The binder, an antibody Fv, covers a largely helical surface of an HTH merR-type domain-containing protein from unclassified Planctomycetaceae, where aliphatic side chains lie among several arginines.

Target sequence: MPQEPLLTTEQLAEALKIPETLIRSFRDQGLLPPVAASPEADSSEPRYMRSEVVRSLRQHPEAMDAIRQAMRQS

Starting design: VH: EVQLQQSGPELVKPGASVKISCKTSGYTFTNNDMYWVKQSLGKSLEWIGGNDPAFGETTYKQFFKGKATLTVDKSSSTAYMELRSLTSEDSAVYYCAREENPLVSIFVFWGQGTSVTVSS VL: DIVMTQSQKFMSTSVGDRVSVTCKSSQNIGDFLAWYQQKPGQSPKALIYSASFRQSGVPDHFTGSGSGTDFTLTISNVQSADLAEYFCQQYPTTSFTFGGGTKLEIK

Folding the sequences together gives this model.
């Protein structure tokens, strides 16, 4: 059982307790790790490992600042 | 309900080792880092280090490198801290703790603490 | 490391009083500061995050304030249940550090 579930951006937002719009902003800025390959031919929605997203975002001060601001407004 | 249940008190001799367990329940073990904190009698809290159970990565505060070893067992959702070469300076209560949000390290969930007494 | 200093180790007060616990950081940490309460024989309990926001279930007579390097936890209308030690903690992305603690005694 070493594998994490692969998450959509909506599922990431729920797991990390931050707005999905912020997750999508990080994706658009290239701050999210490479997406996991989907074995399904018609699946176009990118999938992520929560732990790799956390690791990547922690390395970007601007992302961490945005997360902290979003947590204050919730 | 998130729970962190630590192993019981330890009374040990100088030079020995002790291994403290922190069994978790109420959440998916690999979703959050596990942190360890030392509290000596009448003193503040000191962060020892943390373990990322998803990747098995461990971070130590420099002072505790060589003193503490942090491990996890995913199959039992349990984190461990081993303290070696014990001296009276290691006598303290040790806590495991987990953040509420893995992106912000505010320790909301705490174990009950494990007292370690090193007697000469 | 960022050093967190709580200059008052002990404070004595009476039920109904207003007390202020201070915490100073050695560097500007913005508002990335938490406060914890630890009652005798218990684990720490998170009270305040982001310098001024109460954790869920924390009574509103606990108020956090400050930013940068100077922070204050104010306890209004002190209750006997507020007998505890209070710690600040910085939490930017580096090594975490705690203040030395302030023990609040009720007379």
């Amino acid at each position: 059982m070493p594998q994490e579930p692969l998450l959509t951006t909506e599922q990431l937002a729920e797991a990390l307790k931050i707005p999905e719009t912020l997750i999508r902003s990080f994706r658009d800025q290239g701050l999210l790790p490479p997406v996991a390959a989907s074995p399904e031919a018609d699946s176009s929605e990118p999938r992520y490992m929560r732990s790799e997203v956390v690791r990547s975002l922690r390395q970007h001060p601007e992302a961490m600042d945005a997360i902290r601001q979003a947590m204050r407004q919730s | 309900e998130v729970q962190l249940q630590q192993s019981g008190p330890e009374l040990v001799k100088p030079g020995a080792s002790v291994k403290i367990s922190c069994k978790t329940s109420g959440y998916t073990f690999t979703n959050n880092d596990m942190y360890w904190v030392k509290q000596s009698l009448g003193k503040s809290l000191e962060w020892i280090g943390g373990n990322d159970p998803a990747f098995g990565e461990t971070t130590y505060k420099q002072f505790f490198k060589g003193k503490a070893t942090l491990t996890v067992d995913k199959s039992s959702s349990t984190a461990y801290m081993e303290l070696r070469s014990l001296t009276s300076e290691d006598s303290a209560v040790y806590y495991c703790a987990r953040e509420e949000n893995p992106l912000v390290s505010i320790f909301v969930f705490w174990g009950q603490g494990t007292s370690v007494t090193v007697s000469s | 490391d960022i050093v967190m200093t709580q200059s008052q180790k002990f404070m004595s007060t009476s039920v109904g009083d207003r007390v202020s616990v201070t915490c100073k950081s050695s560097q500007n940490i913005g508002d990335f500061l938490a406060w914890y309460q630890q009652k005798p024989g218990q684990s720490p309990k998170a009270l305040i995050y982001s310098a001024s926001f109460r954790q869920s279930g924390v009574p509103d007579h606990f108020t956090g304030s400050g930013s940068g390097t100077d922070f204050t936890l104010t306890i209004s209308n002190v209750q006997s249940a507020d007998l505890a030690e209070y710690f600040c903690q910085q939490y930017p992305t580096t090594s975490f550090t705690f203040g030395g603690g302030t023990k609040l005694e009720i007379k």

Changes in binding are judged from modelled interfaces, so all structures and outcomes are computed, not measured. Numbering is sequential along each chain; binder residues are marked VH or VL, and unmarked residues are the target's.

Trial 1 combines VH A54->Q, VH E99->Q and VH V104->T. Only VH V104, in CDR-H3, has a steady partner, target M71. The variant scores below the starting design, which remains the template, the best design so far. Its binding mode is unresolved; a hydroxyl may suit the methionine poorly, but the three effects cannot be separated.

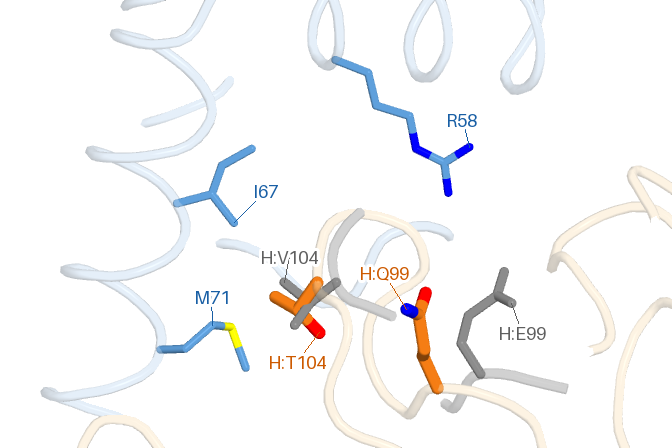
VH V104->T and VH E99->Q with target R58, I67 and M71 (old side chains gray, new orange, target blue). These views use one predicted model apiece and draw its polar contacts as dashes; the text follows the consensus of the predictions, so the two can differ.

In trial 2, VL F32->L replaces a CDR-L1 ring that grazes R68. The predicted effect is negative. The variant cannot be placed reliably, and so faint a contact does not explain the loss.

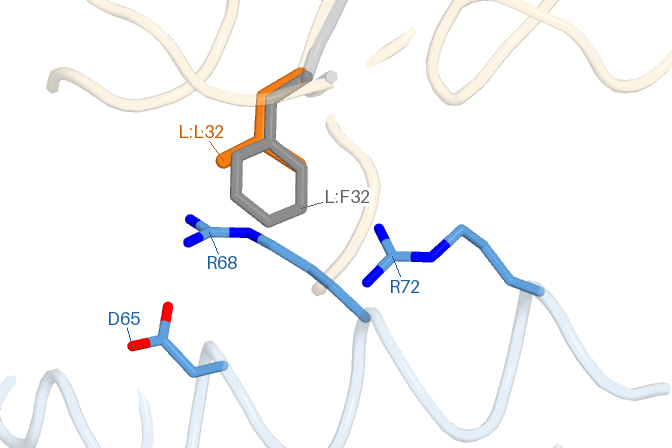
VL F32->L, overlaid on the template's pose, with target D65, R68 and R72.

Trial 3 makes VH E57->V at a CDR-H2 position with no steady partner. It ranks higher and becomes the template. The valine also lacks a steady contact, although VH P102 now rests against R50, so the benefit is probably indirect.

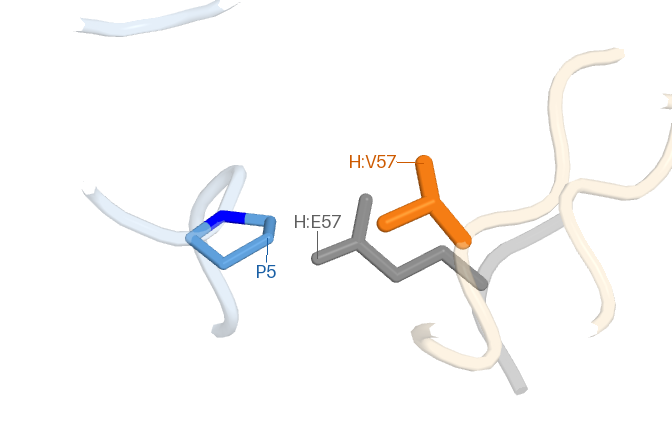
VH E57->V with target P5, the earlier binder overlaid on the new pose.

Trial 4 brings VH P102->L, VH V104->L and VL F32->G. In the new template, the proline lies against L16 and R50 and hydrogen-bonds through its backbone to R58, the valine meets M71, and the phenylalanine covers R58 and M64. The set is predicted to be strongly deleterious. No dependable complex emerges; added flexibility in two contact loops may contribute.

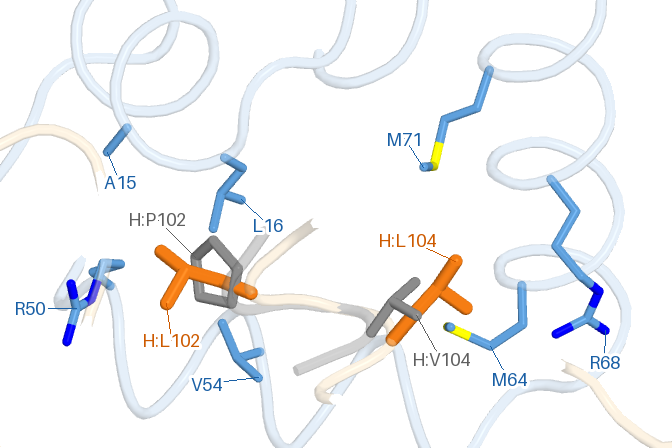
VH P102->L and VH V104->L with target L16, R50, V54 and M71.

Trial 5 tests VL P92->L in CDR-L3, where the proline's backbone hydrogen-bonds to R58. It scores far below the template. The new contacts are uncertain, but since leucine has the same carbonyl, the proline ring probably matters by shaping the loop that presents it.

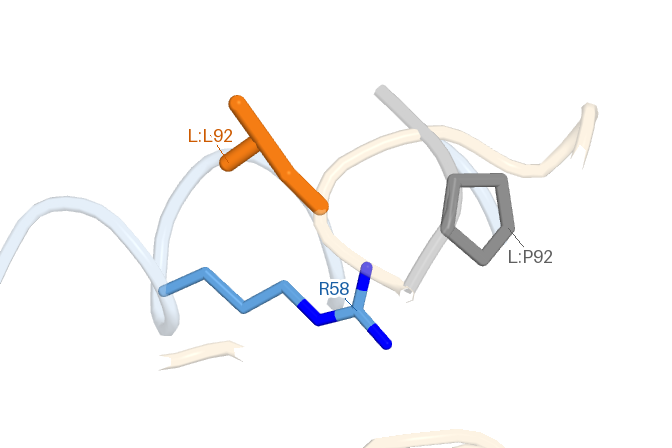
VL P92->L, overlaid on the template's pose, with target R58.

Trial 6 joins VH D33->L, VL D31->N and VL P92->Y. The aspartates form salt bridges with R50 and R68, respectively, and the proline bonds to R58. The predicted effect is large and negative. The model finds no convincing arrangement, plausibly because three arginine contacts are disturbed together.

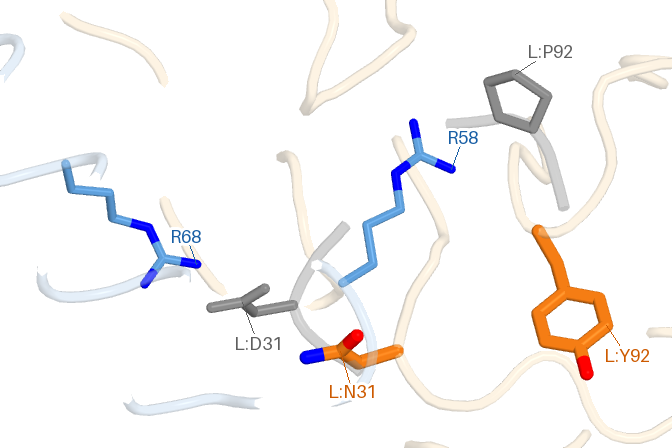
VL P92->Y and VL D31->N with target R58 and R68.

Trial 7 comprises VH E100->N, VH N101->F and VL F32->Q. The glutamate brushes K17, the asparagine hydrogen-bonds to the L16 backbone, and the phenylalanine meets R58 and M64. This variant ranks far lower and has no trustworthy placement. One possible cause is that VH F101 cannot supply the asparagine's side-chain hydrogen bond.

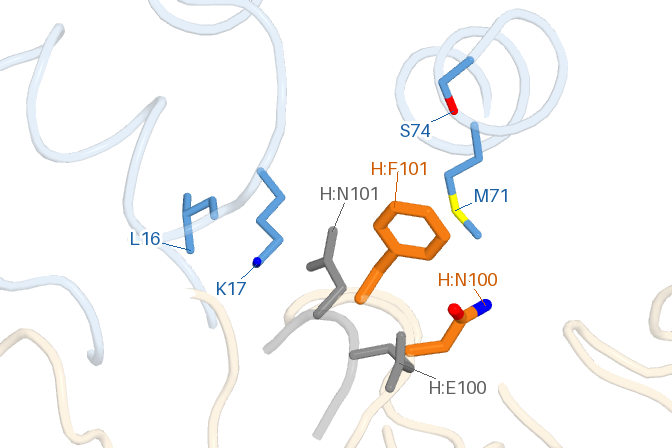
VH N101->F and VH E100->N with target L16, K17 and M71.

Trial 8 alters CDR-H3 with VH N101->E, VH L103->M and VH S105->Q. The asparagine bonds to L16, the leucine sits among L16, V54, L57 and I67, and both the leucine's backbone and the serine bond to R58. The combination is predicted to be highly deleterious, and its geometry is undetermined. Glutamate's inability to donate a hydrogen bond and methionine's flexibility could both contribute.

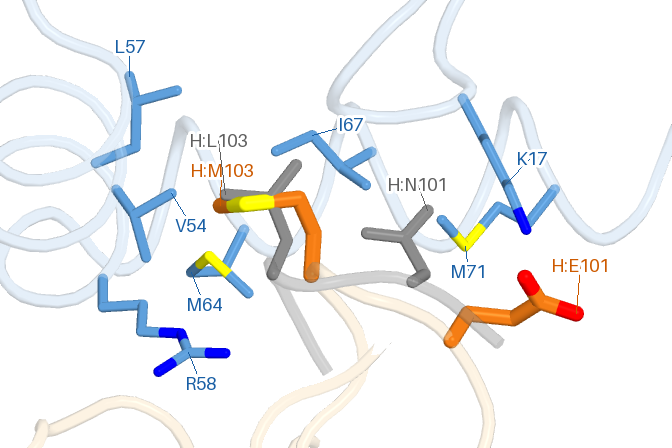
VH L103->M and VH N101->E with target K17, V54, L57, R58 and I67.

Trial 9 introduces VH N31->S, VH D33->N and VL F53->Y. The original residues make a backbone hydrogen bond to K17, a salt bridge to R50 and a packing contact with R68, respectively. The variant scores below the template. The K17 and R68 contacts survive, but VH N33 only skims R50, and VH S105 loses its bond to R58. The missing salt bridge is a likely, though unisolated, cause.

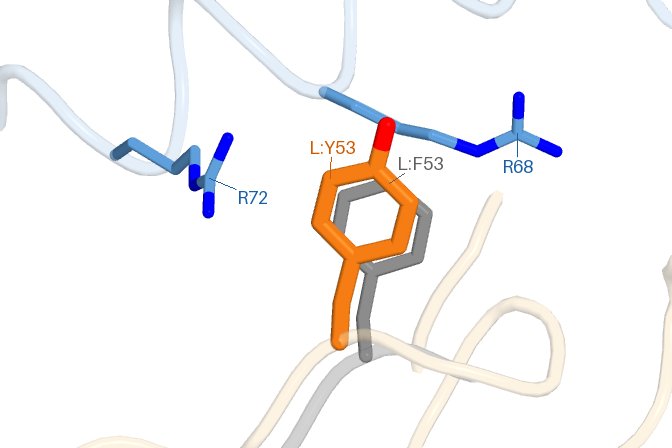
VL F53->Y with target R68 and R72.

Trial 10 applies VL G30->N, VL F32->N and VL Y91->A. The glycine has no steady partner, the phenylalanine covers R58 and M64, and the tyrosine lightly touches R58. The predicted effect is positive, and all three changes enter the template. Both asparagines hydrogen-bond to the R58 backbone, VL N32 also lies against that residue, and the VL A91 backbone bonds to it. VL T93 gains contact with R55, while VH S105 loses its R58 bond. Together, the changes appear to trade aromatic bulk for a polar network around R58.

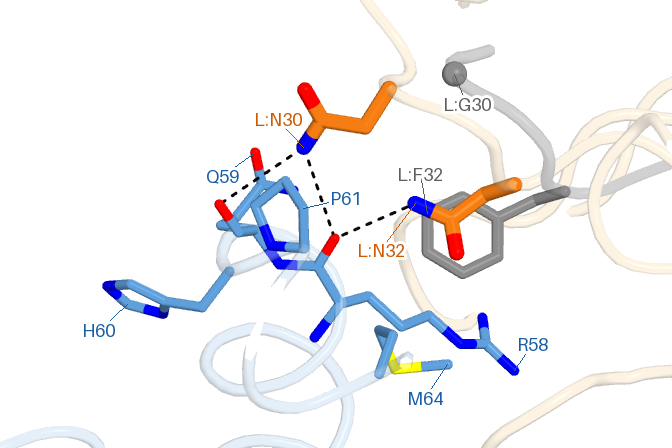
VL F32->N and VL G30->N with target R58, Q59, P61 and M64.

Trial 11 examines VH N31->F, VL N32->R and VL A91->I. The first position bonds through its backbone to K17, and the others engage R58. The design ranks far below the template. Its contacts cannot be assigned, but the larger VL side chains may crowd R58, and the added arginine may repel it.

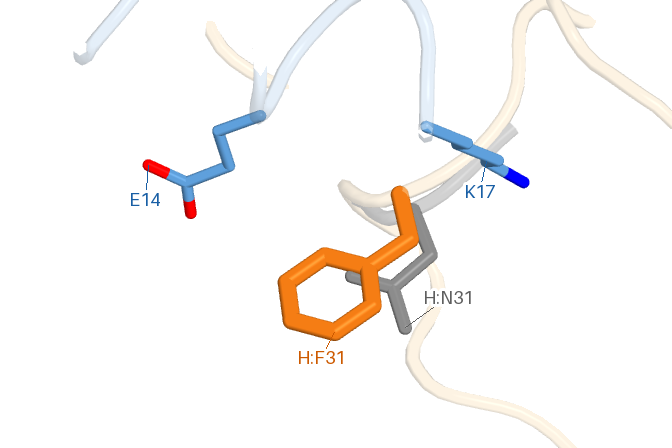
VH N31->F, overlaid on the template's pose, with target E14 and K17.

Trial 12 groups VH N31->R, VH N101->L and VL T94->G. VH N31 bonds to K17, VH N101 bonds to the L16 backbone and touches M71, and the threonine has no steady partner. The predicted effect is strongly negative. VH R31 keeps the backbone bond and VH S105 regains R58, while VH L101 lies against K17 and M71 without bonding to L16. That lost bond, or extra positive charge near K17, could account for the drop.

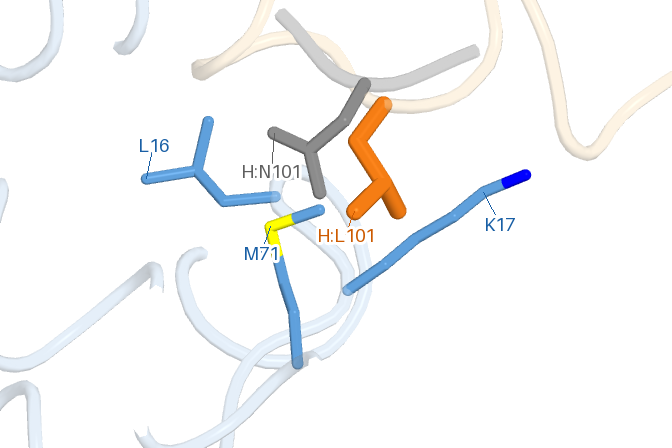
VH N101->L with target L16, K17 and M71.

Trial 13 makes VH N31->D, VH D52->N and VH V104->L, at residues that respectively bond to K17, form a salt bridge with R50 and contact M71. The set is predicted to be beneficial and is carried forward. VH D31 keeps the backbone bond and VH L104 stays against M71, while VH N52 merely grazes R50. Negative charge near K17 or fuller packing against M71 may outweigh the lost bridge.

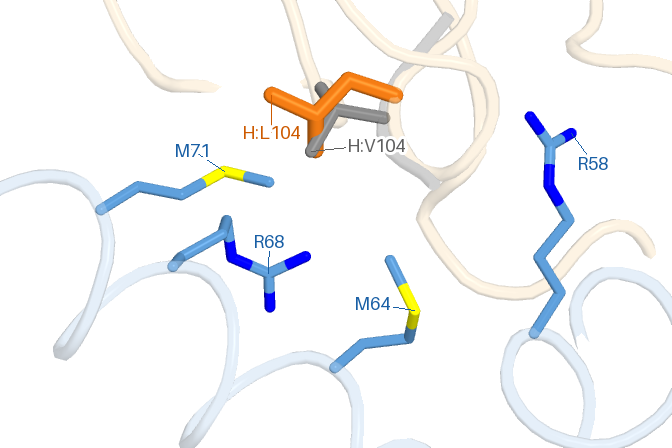
VH V104->L with target R58, M64, R68 and M71.

In trial 14, VH L103->S replaces the leucine nestled among L16, I18, V54, L57 and I67. The variant scores far below the template. Serine keeps the backbone bond to R58 but, of that cluster, reaches only I67. Elsewhere, VH D31 loses K17 and VH P102 loses R50, though VL T93 gains a backbone bond to R58. A small polar side chain probably leaves the hydrophobic pocket unfilled.

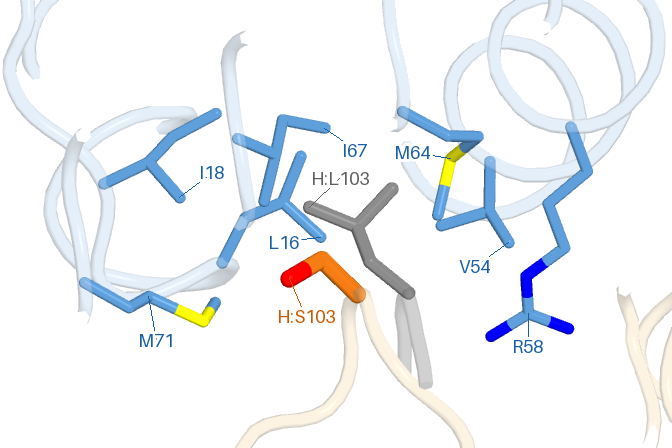
VH L103->S with target L16, I18, V54, R58 and I67.

Trial 15 combines VH D33->E, VH F55->T and VL A91->Q. The aspartate pairs with R50, the phenylalanine rests on P5, and the alanine's backbone bonds to R58. The result ranks much lower. The glutamate finds no steady partner, and the other two contacts become marginal. VH P102 also loses R50, VH L103 loses L57, and VL N32 loses its R58 hydrogen bond. Charge alone seems insufficient at VH 33, although any of the changes could drive the decline.

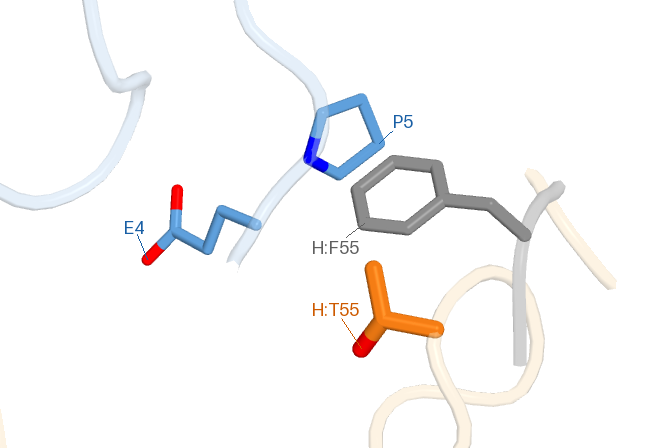
VH F55->T with target E4 and P5.

Trial 16 tests VH E99->D, VH P102->I and VL F96->Y. Only the proline has steady contacts, with L16, R50 and R58. The set is predicted to be about neutral, and the template stands. The isoleucine keeps the R58 backbone bond and leans on V54 instead, the tyrosine brushes R58, and the aspartate remains unengaged. VL N30 gains P61 and VL T93 bonds to R58, perhaps offsetting the loss of the VH L103 backbone bond to R58.

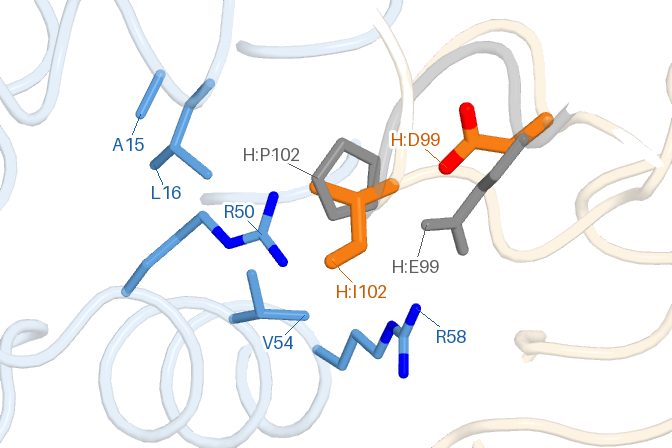
VH P102->I and VH E99->D with target L16, R50, V54 and R58.

The best design is that of trial 13, carrying VH N31->D, VH D52->N, VH E57->V, VH V104->L, VL G30->N, VL F32->N and VL Y91->A. It ranks far higher than the start, and its interface is predicted with moderate confidence.

Final design: VH: EVQLQQSGPELVKPGASVKISCKTSGYTFTDNDMYWVKQSLGKSLEWIGGNNPAFGVTTYKQFFKGKATLTVDKSSSTAYMELRSLTSEDSAVYYCAREENPLLSIFVFWGQGTSVTVSS VL: DIVMTQSQKFMSTSVGDRVSVTCKSSQNINDNLAWYQQKPGQSPKALIYSASFRQSGVPDHFTGSGSGTDFTLTISNVQSADLAEYFCQQAPTTSFTFGGGTKLEIK

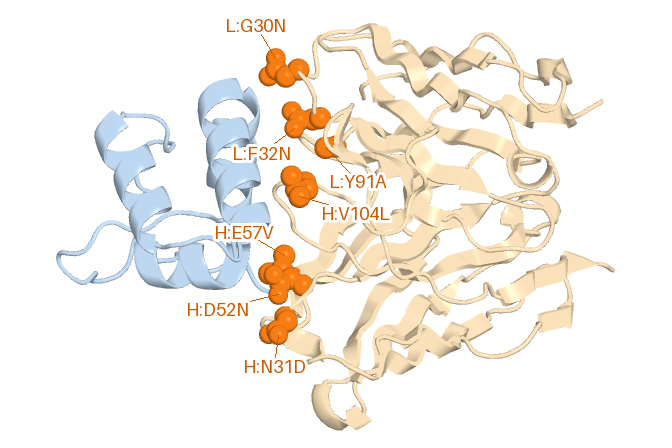
The final complex, with the target pale blue, the binder pale orange and changed side chains as orange spheres.

Against this target, the predictions favor a hydrophobic CDR-H3 tip, with leucine at VH 103 among L16, I18, V54, L57 and I67, and an aliphatic VH 104 against M71. Around R58 they favor proline at VL 92 and, as a group, asparagines at VL 30 and VL 32 with alanine at VL 91. Combined changes give less direct support to asparagine at VH 101 for the L16 backbone, aspartates at VH 33 and VL 31 for R50 and R68, and an aromatic VH 55 against P5. The predictions disfavor a small polar VH 103 and replacement of VL P92 and, more tentatively, long or branched replacements for VL A91, loss of the VH 101 hydrogen-bond donor, and neutralizing or lengthening VH D33.